Interviewer: This site on ORF2 sets greasy helical side chains beside charged residues and exposed backbone. How can a binder cover the grease without stranding polar groups away from water?

Designer: We can examine that by changing a 65-residue minibinder and comparing each mutant with the running best. All structures and binding effects here are predictions, not experimental findings.

Interviewer: The target sequence is: MTKWMSRADDNTDGVSFDDLEDVEVEDSGSGWINPDAGEEVIEEIKAFDPDAGDYGVVELGEKERPYSLNYSEREKMMAALVKGSVMAIRVSETEESFKNDEGETVTYNPKEVRFGSGD

The starting binder is: NPKMTAEEIYERAQELLNEGDEEDKDEIIELAEQLAEIVRENPDDKEAWRQMFTVSQKFWRLFKR

The two are predicted to dock like this:
Amino acid sequence: MTKWMSRADDNTDGVSFDDLEDVEVEDSGSGWINPDAGEEVIEEIKAFDPDAGDYGVVELGEKERPYSLNYSEREKMMAALVKGSVMAIRVSETEESFKNDEGETVTYNPKEVRFGSGD
Amino acid sequence: NPKMTAEEIYERAQELLNEGDEEDKDEIIELAEQLAEIVRENPDDKEAWRQMFTVSQKFWRLFKR
């Protein structure tokens, strides 16, 4: 059983997803941090490597787990950086679907990403 | 204020952050916003991205808990 051990870093103690203001979120196929449907990750951004990936890689939490930003997330991070150092990622437990250009039905669990402060 | 280079903005922000005076919080935020504008205009300037992140991270650690 995987136990998520979120000990709030310096600025995340007591923070919940709903305490952060929503910023427009794009669905992304991010790499290393990959919450399961219905799960969320709320961690302090510990590092940012702008040379990694197409739009940069952040390291989240005490274990410094990598997350590859998409374009929209990098834009949101840039806008929020002076406001706080917390990134929150939540994956909906509800699937959505659409038809791609080839007529195939594609299903996914929408992801929401917000940036802000743990105050 | 004349337009500063990213390096000039970074150096000024670092001076203020090293002093840690709460009266300087608004100036540090203004400097970080100037860095963000430079990065927005030149997103391939990886050093400016690093400088902006460094200033923001030091600000959070110093003034927010």
């Amino acid at each position: 059983m995987t136990k998520w051990m979120s000990r709030a870093d310096d600025n995340t103690d007591g923070v919940s997803f709903d305490d952060l203001e929503d910023v427009e979120v794009e669905d992304s196929g991010s790499g290393w941090i990959n919450p399961d449907a219905g799960e969320e990750v709320i961690e302090e951004i510990k590092a940012f490597d702008p040379d990694a990936g197409d739009y940069g890689v952040v390291e989240l939490g005490e274990k410094e787990r990598p997350y590859s930003l998409n374009y929209s997330e990098r834009e949101k991070m840039m806008a929020a950086l002076v406001k706080g150092s917390v990134m929150a990622i939540r994956v909906s437990e509800t699937e959505e679907s659409f038809k791609n250009d080839e007529g195939e039905t594609v299903t996914y669990n929408p992801k929401e990403v917000r940036f802000g402060s743990g105050d | 204020n004349p337009k500063m280079t990213a390096e000039e903005i970074y150096e000024r922000a670092q001076e203020l952050l090293n002093e840690g005076d709460e009266e300087d919080k608004d100036e540090i935020i203004e400097l970080a916003e100037q860095l963000a504008e430079i990065v927005r205009e030149n997103p391939d300037d990886k050093e400016a991205w690093r400088q902006m992140f460094t200033v923001s991270q030091k600000f959070w650690r110093l003034f927010k808990r």

What would you expect from R65→K, at a binder loop position with no steady target contact?

Designer: Expect roughly unchanged binding. Lysine finds no lasting partner either, which probably explains it. The starting design stays.

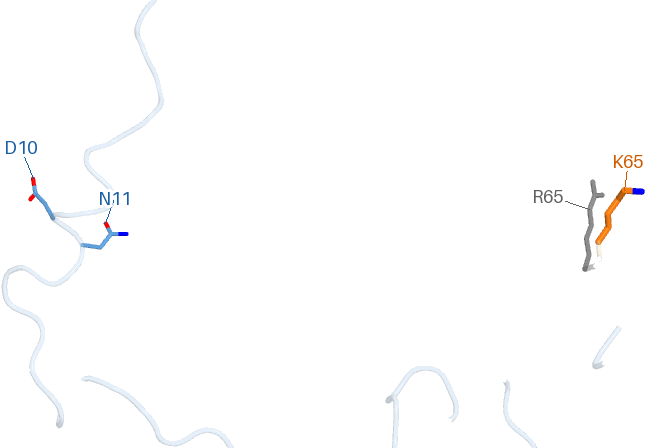
R65→K with target D10 and N11, showing the old side chain in gray, the new in orange and target residues in blue. Dashes in these pictures mark polar contacts in a single prediction; the text goes by what most predictions agree on, which may be fewer bonds.

Interviewer: What's the verdict on Q57→I with W60→Q, in helix 3? Q57 hydrogen-bonds to target K46's backbone; W60 bonds to target L81's backbone and rests against L81, G84 and S85.

Designer: Unfavourable, with weaker predicted binding, so neither is kept. Q60 bonds to the target backbone at L81 and V82 and touches G84, but I57 only grazes target I45, L81 and S85. Losing Q57's hydrogen bond may be the cost.

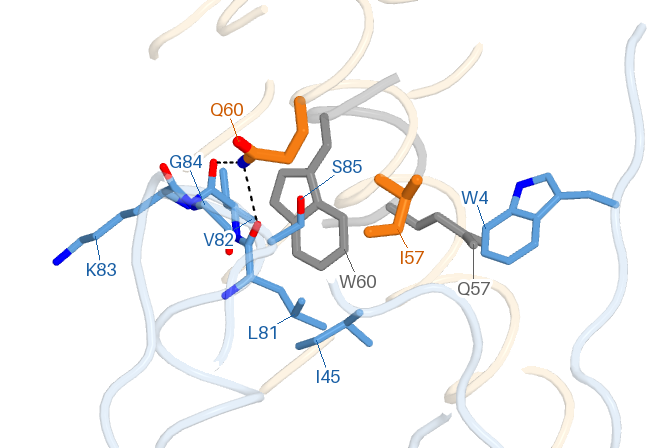
W60→Q and Q57→I with target I45, L81, V82, G84 and S85.

Interviewer: Characterise M52→Y with F59→R, also in helix 3. M52 lies against target M78 and L81, while F59 has no steady contact.

Designer: Favourable: predicted binding improves greatly, making this the running best. Y52 covers target M78, L81 and V82 and hydrogen-bonds to the M78 and V82 backbone; R59 also bonds to V82's backbone. Target R74 gains a backbone hydrogen bond with binder P43 and a salt bridge with binder D44. Adding donors while preserving hydrophobic cover probably suits this helix end, though the changes share the credit.

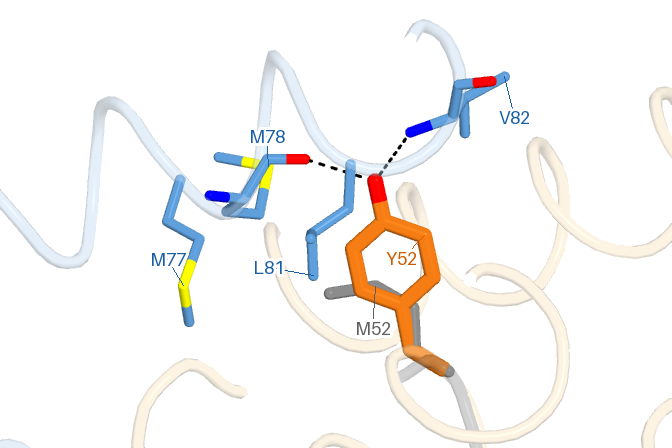
M52→Y with target M77, M78, L81 and V82.

Interviewer: What would you expect from Y52→L, R59→F and W60→F? All replace residues that hydrogen-bond to that target helix's backbone.

Designer: Expect much weaker binding. L52 touches target L81, F59 skims V82, and F60 meets V82, K83 and G84; binder D44 loses its salt bridge. These side chains cannot donate hydrogen bonds, suggesting that grease alone is insufficient here.

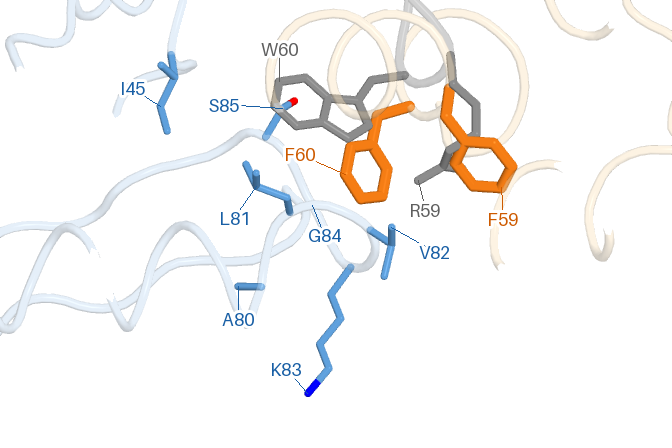
W60→F and R59→F with target L81, V82, K83 and G84.

Interviewer: What's the verdict on K25→E, S56→A and W60→Q? K25, in helix 2, lacks a steady partner; S56 touches target L81, and W60 retains its starting contacts.

Designer: Favourable: modelled binding improves, and all three carry forward. E25 stays unengaged, A56 touches target L81, and Q60 rests on G84. Alanine favours helices and may suit a leucine neighbour better than serine does, but its contribution isn't isolated.

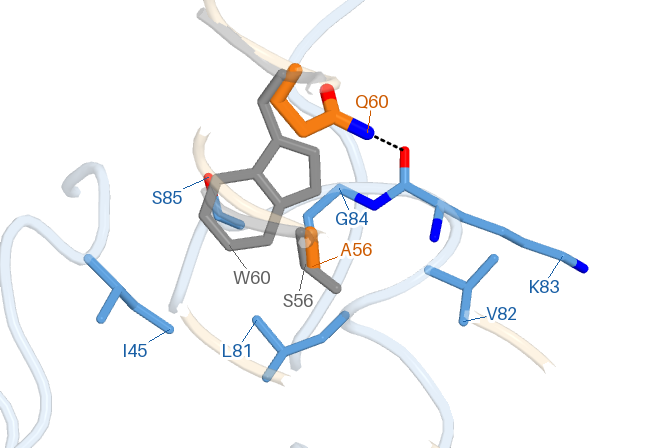
W60→Q and S56→A with target L81, G84 and S85.

Interviewer: Characterise A32→E with D44→P. A32, in helix 2, brushes target V82; loop residue D44 pairs with target R74.

Designer: Unfavourable: predicted binding suffers badly. No reliable bound arrangement emerges, so new contacts are unknown. Proline removes the charge that paired with target R74, and glutamate puts charge near a hydrophobic residue; either could hurt.

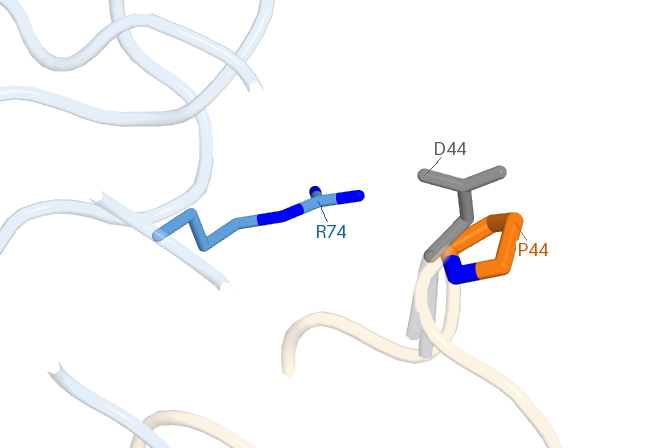
D44→P with target R74, overlaid on the earlier design's pose.

Interviewer: What would you expect from R40→L, F53→I and R65→K? R40, in helix 2, touches target M78. F53, in helix 3, nestles among target I45, K46, A47, F48 and L81, while R65 now grazes target D119.

Designer: Expect much weaker binding, with no dependable placement. R65→K was neutral earlier, so suspicion falls on the others. Isoleucine may be unable to span the target's strand and helix as the ring does.

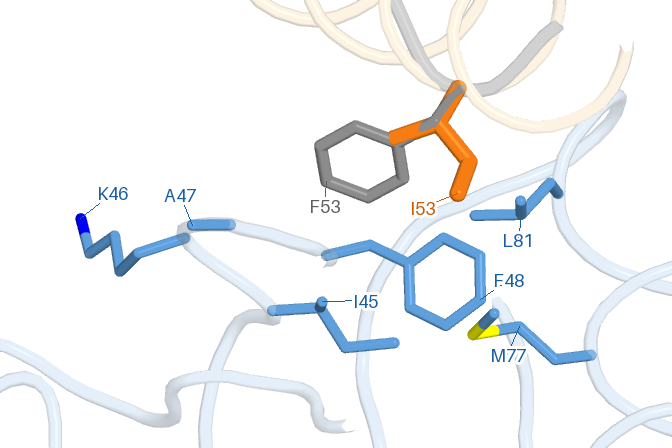
F53→I on the earlier design's pose, with target I45, K46, A47, F48 and L81.

Interviewer: What's the verdict on P43→N, W49→Q and F53→W? Loop residue P43 has the backbone bond with target R74. W49, in helix 3, covers target F48, P50, R74, M77 and M78, beside the patch F53 fills.

Designer: Unfavourable, with far weaker predicted binding and an uncertain pose. Glutamine gives up a broad hydrophobic face, tryptophan may crowd F53's patch, and asparagine may loosen the loop.

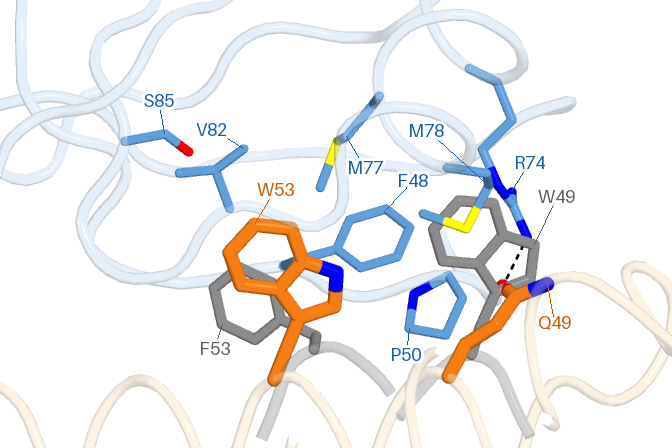
W49→Q and F53→W with target F48, P50, R74, M77 and M78.

Interviewer: Characterise P43→E, K46→W and R65→Y. P43 bonds to target R74, and R65 skims target D119. Binder K46, in helix 3, touches target P50 and D51, near the similarly charged R74.

Designer: Unfavourable: computed binding suffers severely, and the pose is unresolved. Removing a repulsion sounds helpful, but tryptophan's bulk or the loss of proline's rigidity might outweigh it.

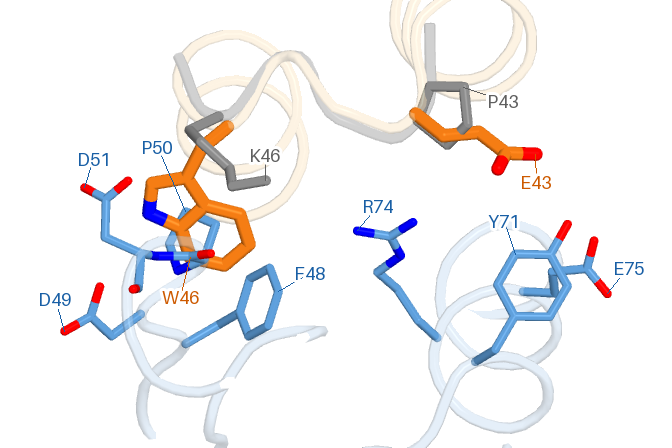
K46→W and P43→E on the earlier design's pose, with target P50, D51 and R74.

Interviewer: What would you expect from R59→P with K64→H? R59 bonds to target V82's backbone; loop residue K64 has no lasting contact.

Designer: Expect far weaker binding, without a trustworthy pose. Proline is the likelier cause, since it cannot donate that hydrogen bond and tends to disrupt helices.

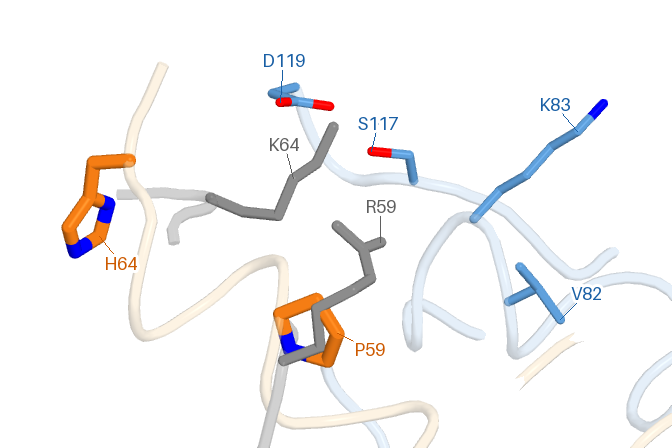
R59→P and K64→H on the earlier design's pose, with target V82, K83, S117 and D119.

Interviewer: What's the verdict on V39→I, R50→P and R65→D? V39, in helix 2, meets target M78. R50, in helix 3, leans on target P50 and salt-bridges to D51; R65 brushes target D119.

Designer: Unfavourable, with much weaker modelled binding and no settled placement. Proline forfeits the salt bridge and may distort the helix beside binder W49, although the other changes could contribute.

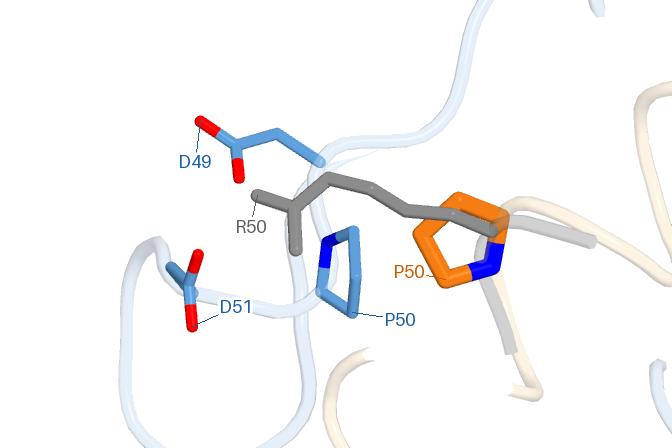
R50→P on the earlier design's pose, with target D49, P50 and D51.

Interviewer: Characterise V39→L alone, at that same contact with target M78.

Designer: Favourable: predicted binding improves, and this becomes the running best. L39 still lies against target M78, so no new partner explains the gain. Leucine's longer reach or greater preference for helices may be responsible.

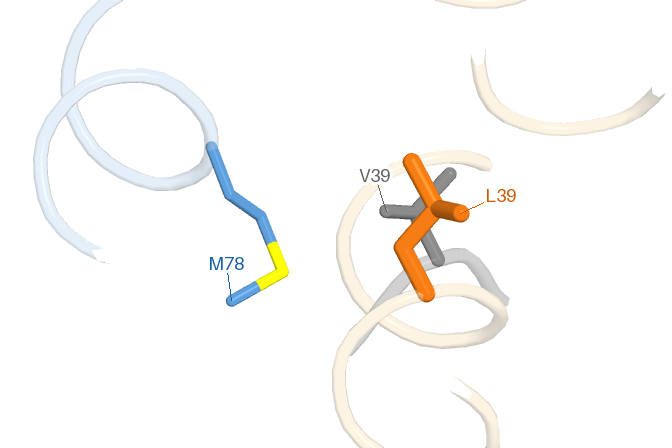
V39→L with target M78.

Interviewer: What would you expect from R40→W, W49→Y and R61→W? R40 touches target M78, and W49 spans the patch between target F48 and M78. R61, in helix 3, sits near the likewise positive target K46.

Designer: Expect much weaker binding, with the pose in doubt. Tyrosine may cover the patch less fully than tryptophan, or the added bulk elsewhere may interfere.

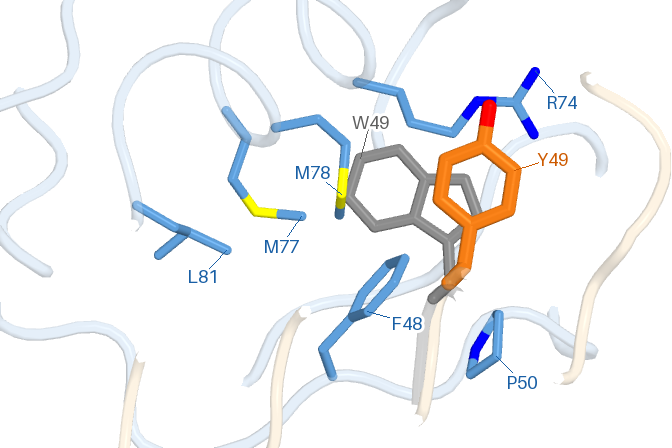
W49→Y with target F48, P50, R74, M77, M78 and L81.

Interviewer: What's the verdict on Y52→L, Q57→K and Q60→V? Y52 bonds to the target backbone at M78 and V82, Q57 does so at K46, and Q60 now bonds to target S85's backbone and side chain.

Designer: Unfavourable, with far weaker predicted binding. L52 still covers target M78 and L81, K57 touches target K46 and salt-bridges to E44, and V60 makes only glancing contact. Binder A32 gains packing against target V82, and R59 bonds to target K83's backbone. These gains apparently cannot replace the lost hydrogen bonds.

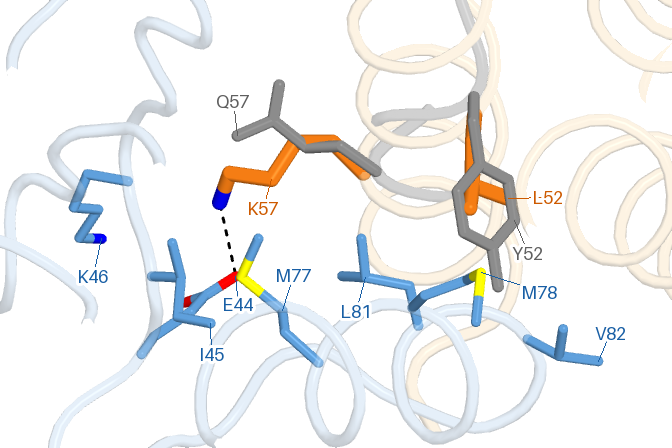
Y52→L and Q57→K with target E44, K46, M78, L81 and V82.

Interviewer: Characterise I29→F with Q57→T. I29, in helix 2, just reaches target V82; Q57 holds target K46's backbone.

Designer: Unfavourable: modelled binding suffers greatly. F29 presses on target V82 and T57 bonds to target S85, but the binder shifts. Its A36 and W49 gain target L81, while L39 leaves target M78 and the loop releases target R74. The larger ring or shorter polar side chain may drive that move.

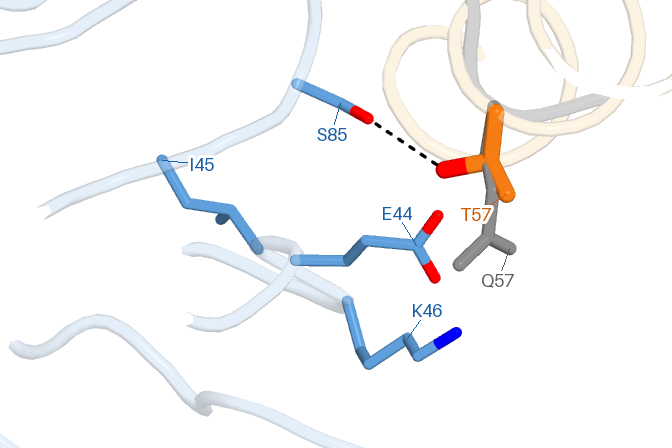
Q57→T with target E44, I45, K46 and S85, the old binder overlaid on the new pose.

Interviewer: What would you expect from L39→I with A56→S? They currently contact target M78 and L81, respectively.

Designer: Expect far weaker binding, with no reliable pose. Isoleucine branches close to the backbone, and serine returns a hydroxyl to a greasy contact. Both favour helices less, though the contacts don't explain so large a drop.

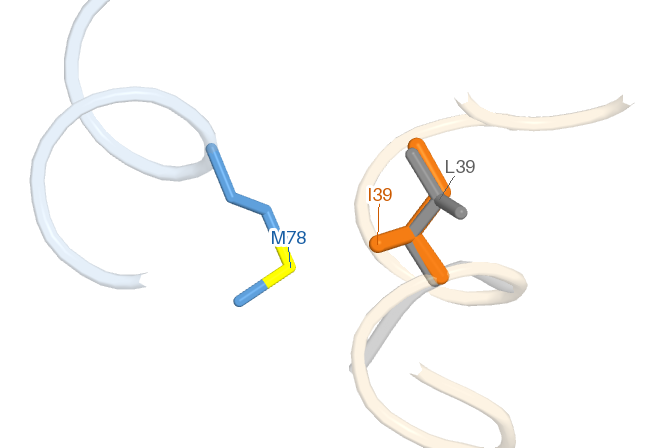
L39→I on the earlier design's pose, with target M78.

Interviewer: What's the verdict on L39→F, F53→R and R61→S? L39 meets target M78, F53 bridges the target strand and L81, and R61 lies near target K46.

Designer: Unfavourable, with much weaker computed binding and an undetermined pose. Burying arginine where phenylalanine sat is probably costly, and a ring at binder position 39 may be too large.

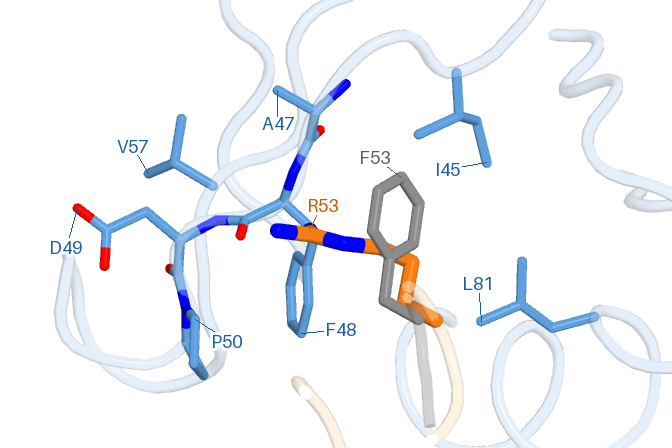
F53→R on the earlier design's pose, with target I45, A47, F48 and L81.

Interviewer: Characterise I29→W, Q57→E and R59→E. I29 grazes target V82, while Q57 and R59 bond to the target backbone at K46 and V82, respectively.

Designer: Unfavourable: predicted binding suffers heavily. W29 rests on target V82, and E57 salt-bridges to target K46 but approaches the acidic E44 and E62. Binder E59 has no steady partner. The pose shifts, breaking L39's contact with target M78 and the loop's bonds to target R74. Charge repulsion and glutamate's inability to donate hydrogen bonds are plausible causes, as is tryptophan's bulk.

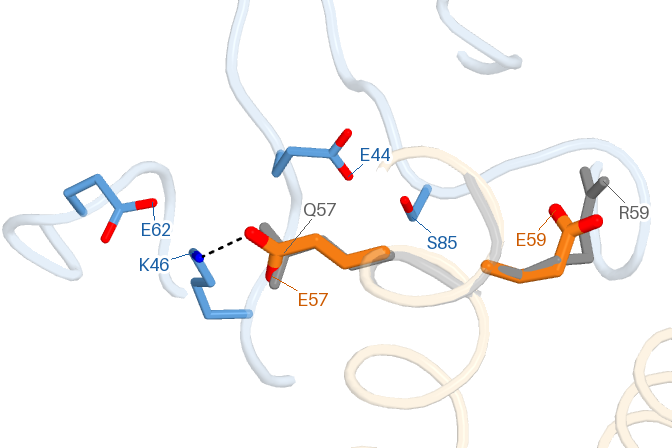
Q57→E and R59→E with target E44, K46, E62 and S85, the old binder overlaid on the new pose.

Interviewer: What would you expect from R50→G, F53→R and Q57→V? R50 pairs with target D51, F53 covers the target strand and L81, and Q57 bonds to target K46's backbone.

Designer: Expect much weaker binding, with no credible placement. The groups supplying the salt bridge, aromatic cover and hydrogen bond disappear together, and glycine may loosen the helix, so the blame can't be divided.

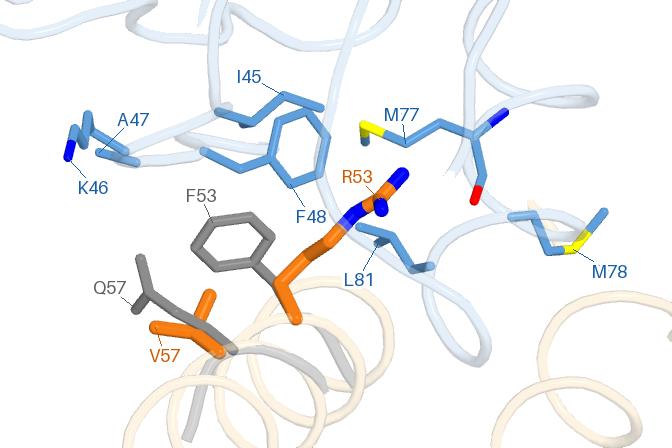
F53→R and Q57→V on the earlier design's pose, with target I45, K46, F48 and L81.

Interviewer: Which design comes out best overall?

Designer: The one carrying K25→E, V39→L, M52→Y, S56→A, F59→R and W60→Q. It is predicted to bind far better than the start, with a confidently modelled interface.

Its sequence is: NPKMTAEEIYERAQELLNEGDEEDEDEIIELAEQLAEILRENPDDKEAWRQYFTVAQKRQRLFKR

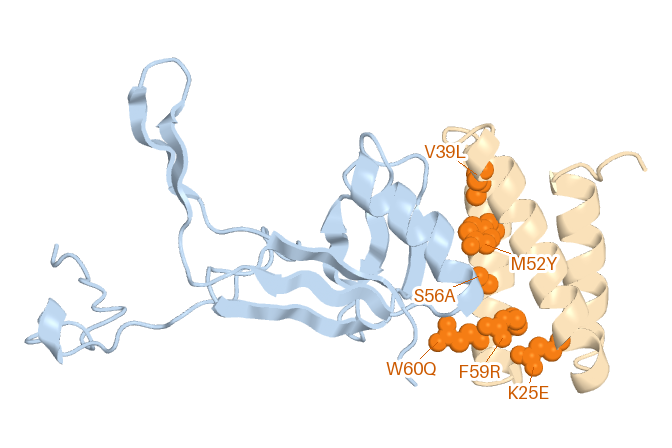
The final complex, with the target pale blue, the binder pale orange and side chains that differ from the start as orange spheres.

Interviewer: So what does this target want from a binder?

Designer: The predictions favour a hydrophobic centre edged with hydrogen-bond donors. Binder W49 and F53 supply broad aromatic faces between the target's strand and helix. Leucine suits binder position 39 against target M78, and small, nonpolar A56 sits against target L81. Binder Y52 combines a ring with backbone hydrogen bonding, while Q57, R59 and Q60 reach the target backbone at K46, V82 and S85. At the rim, acidic binder D44 complements target R74, and basic binder R50 complements target D51.

They disfavour proline in helix 3, replacing the central aromatics, trading the donors for purely greasy or acidic side chains, and possibly bulk at binder position 29. Only V39→L shows a predicted gain in isolation; the other preferences are inferred from changes made together.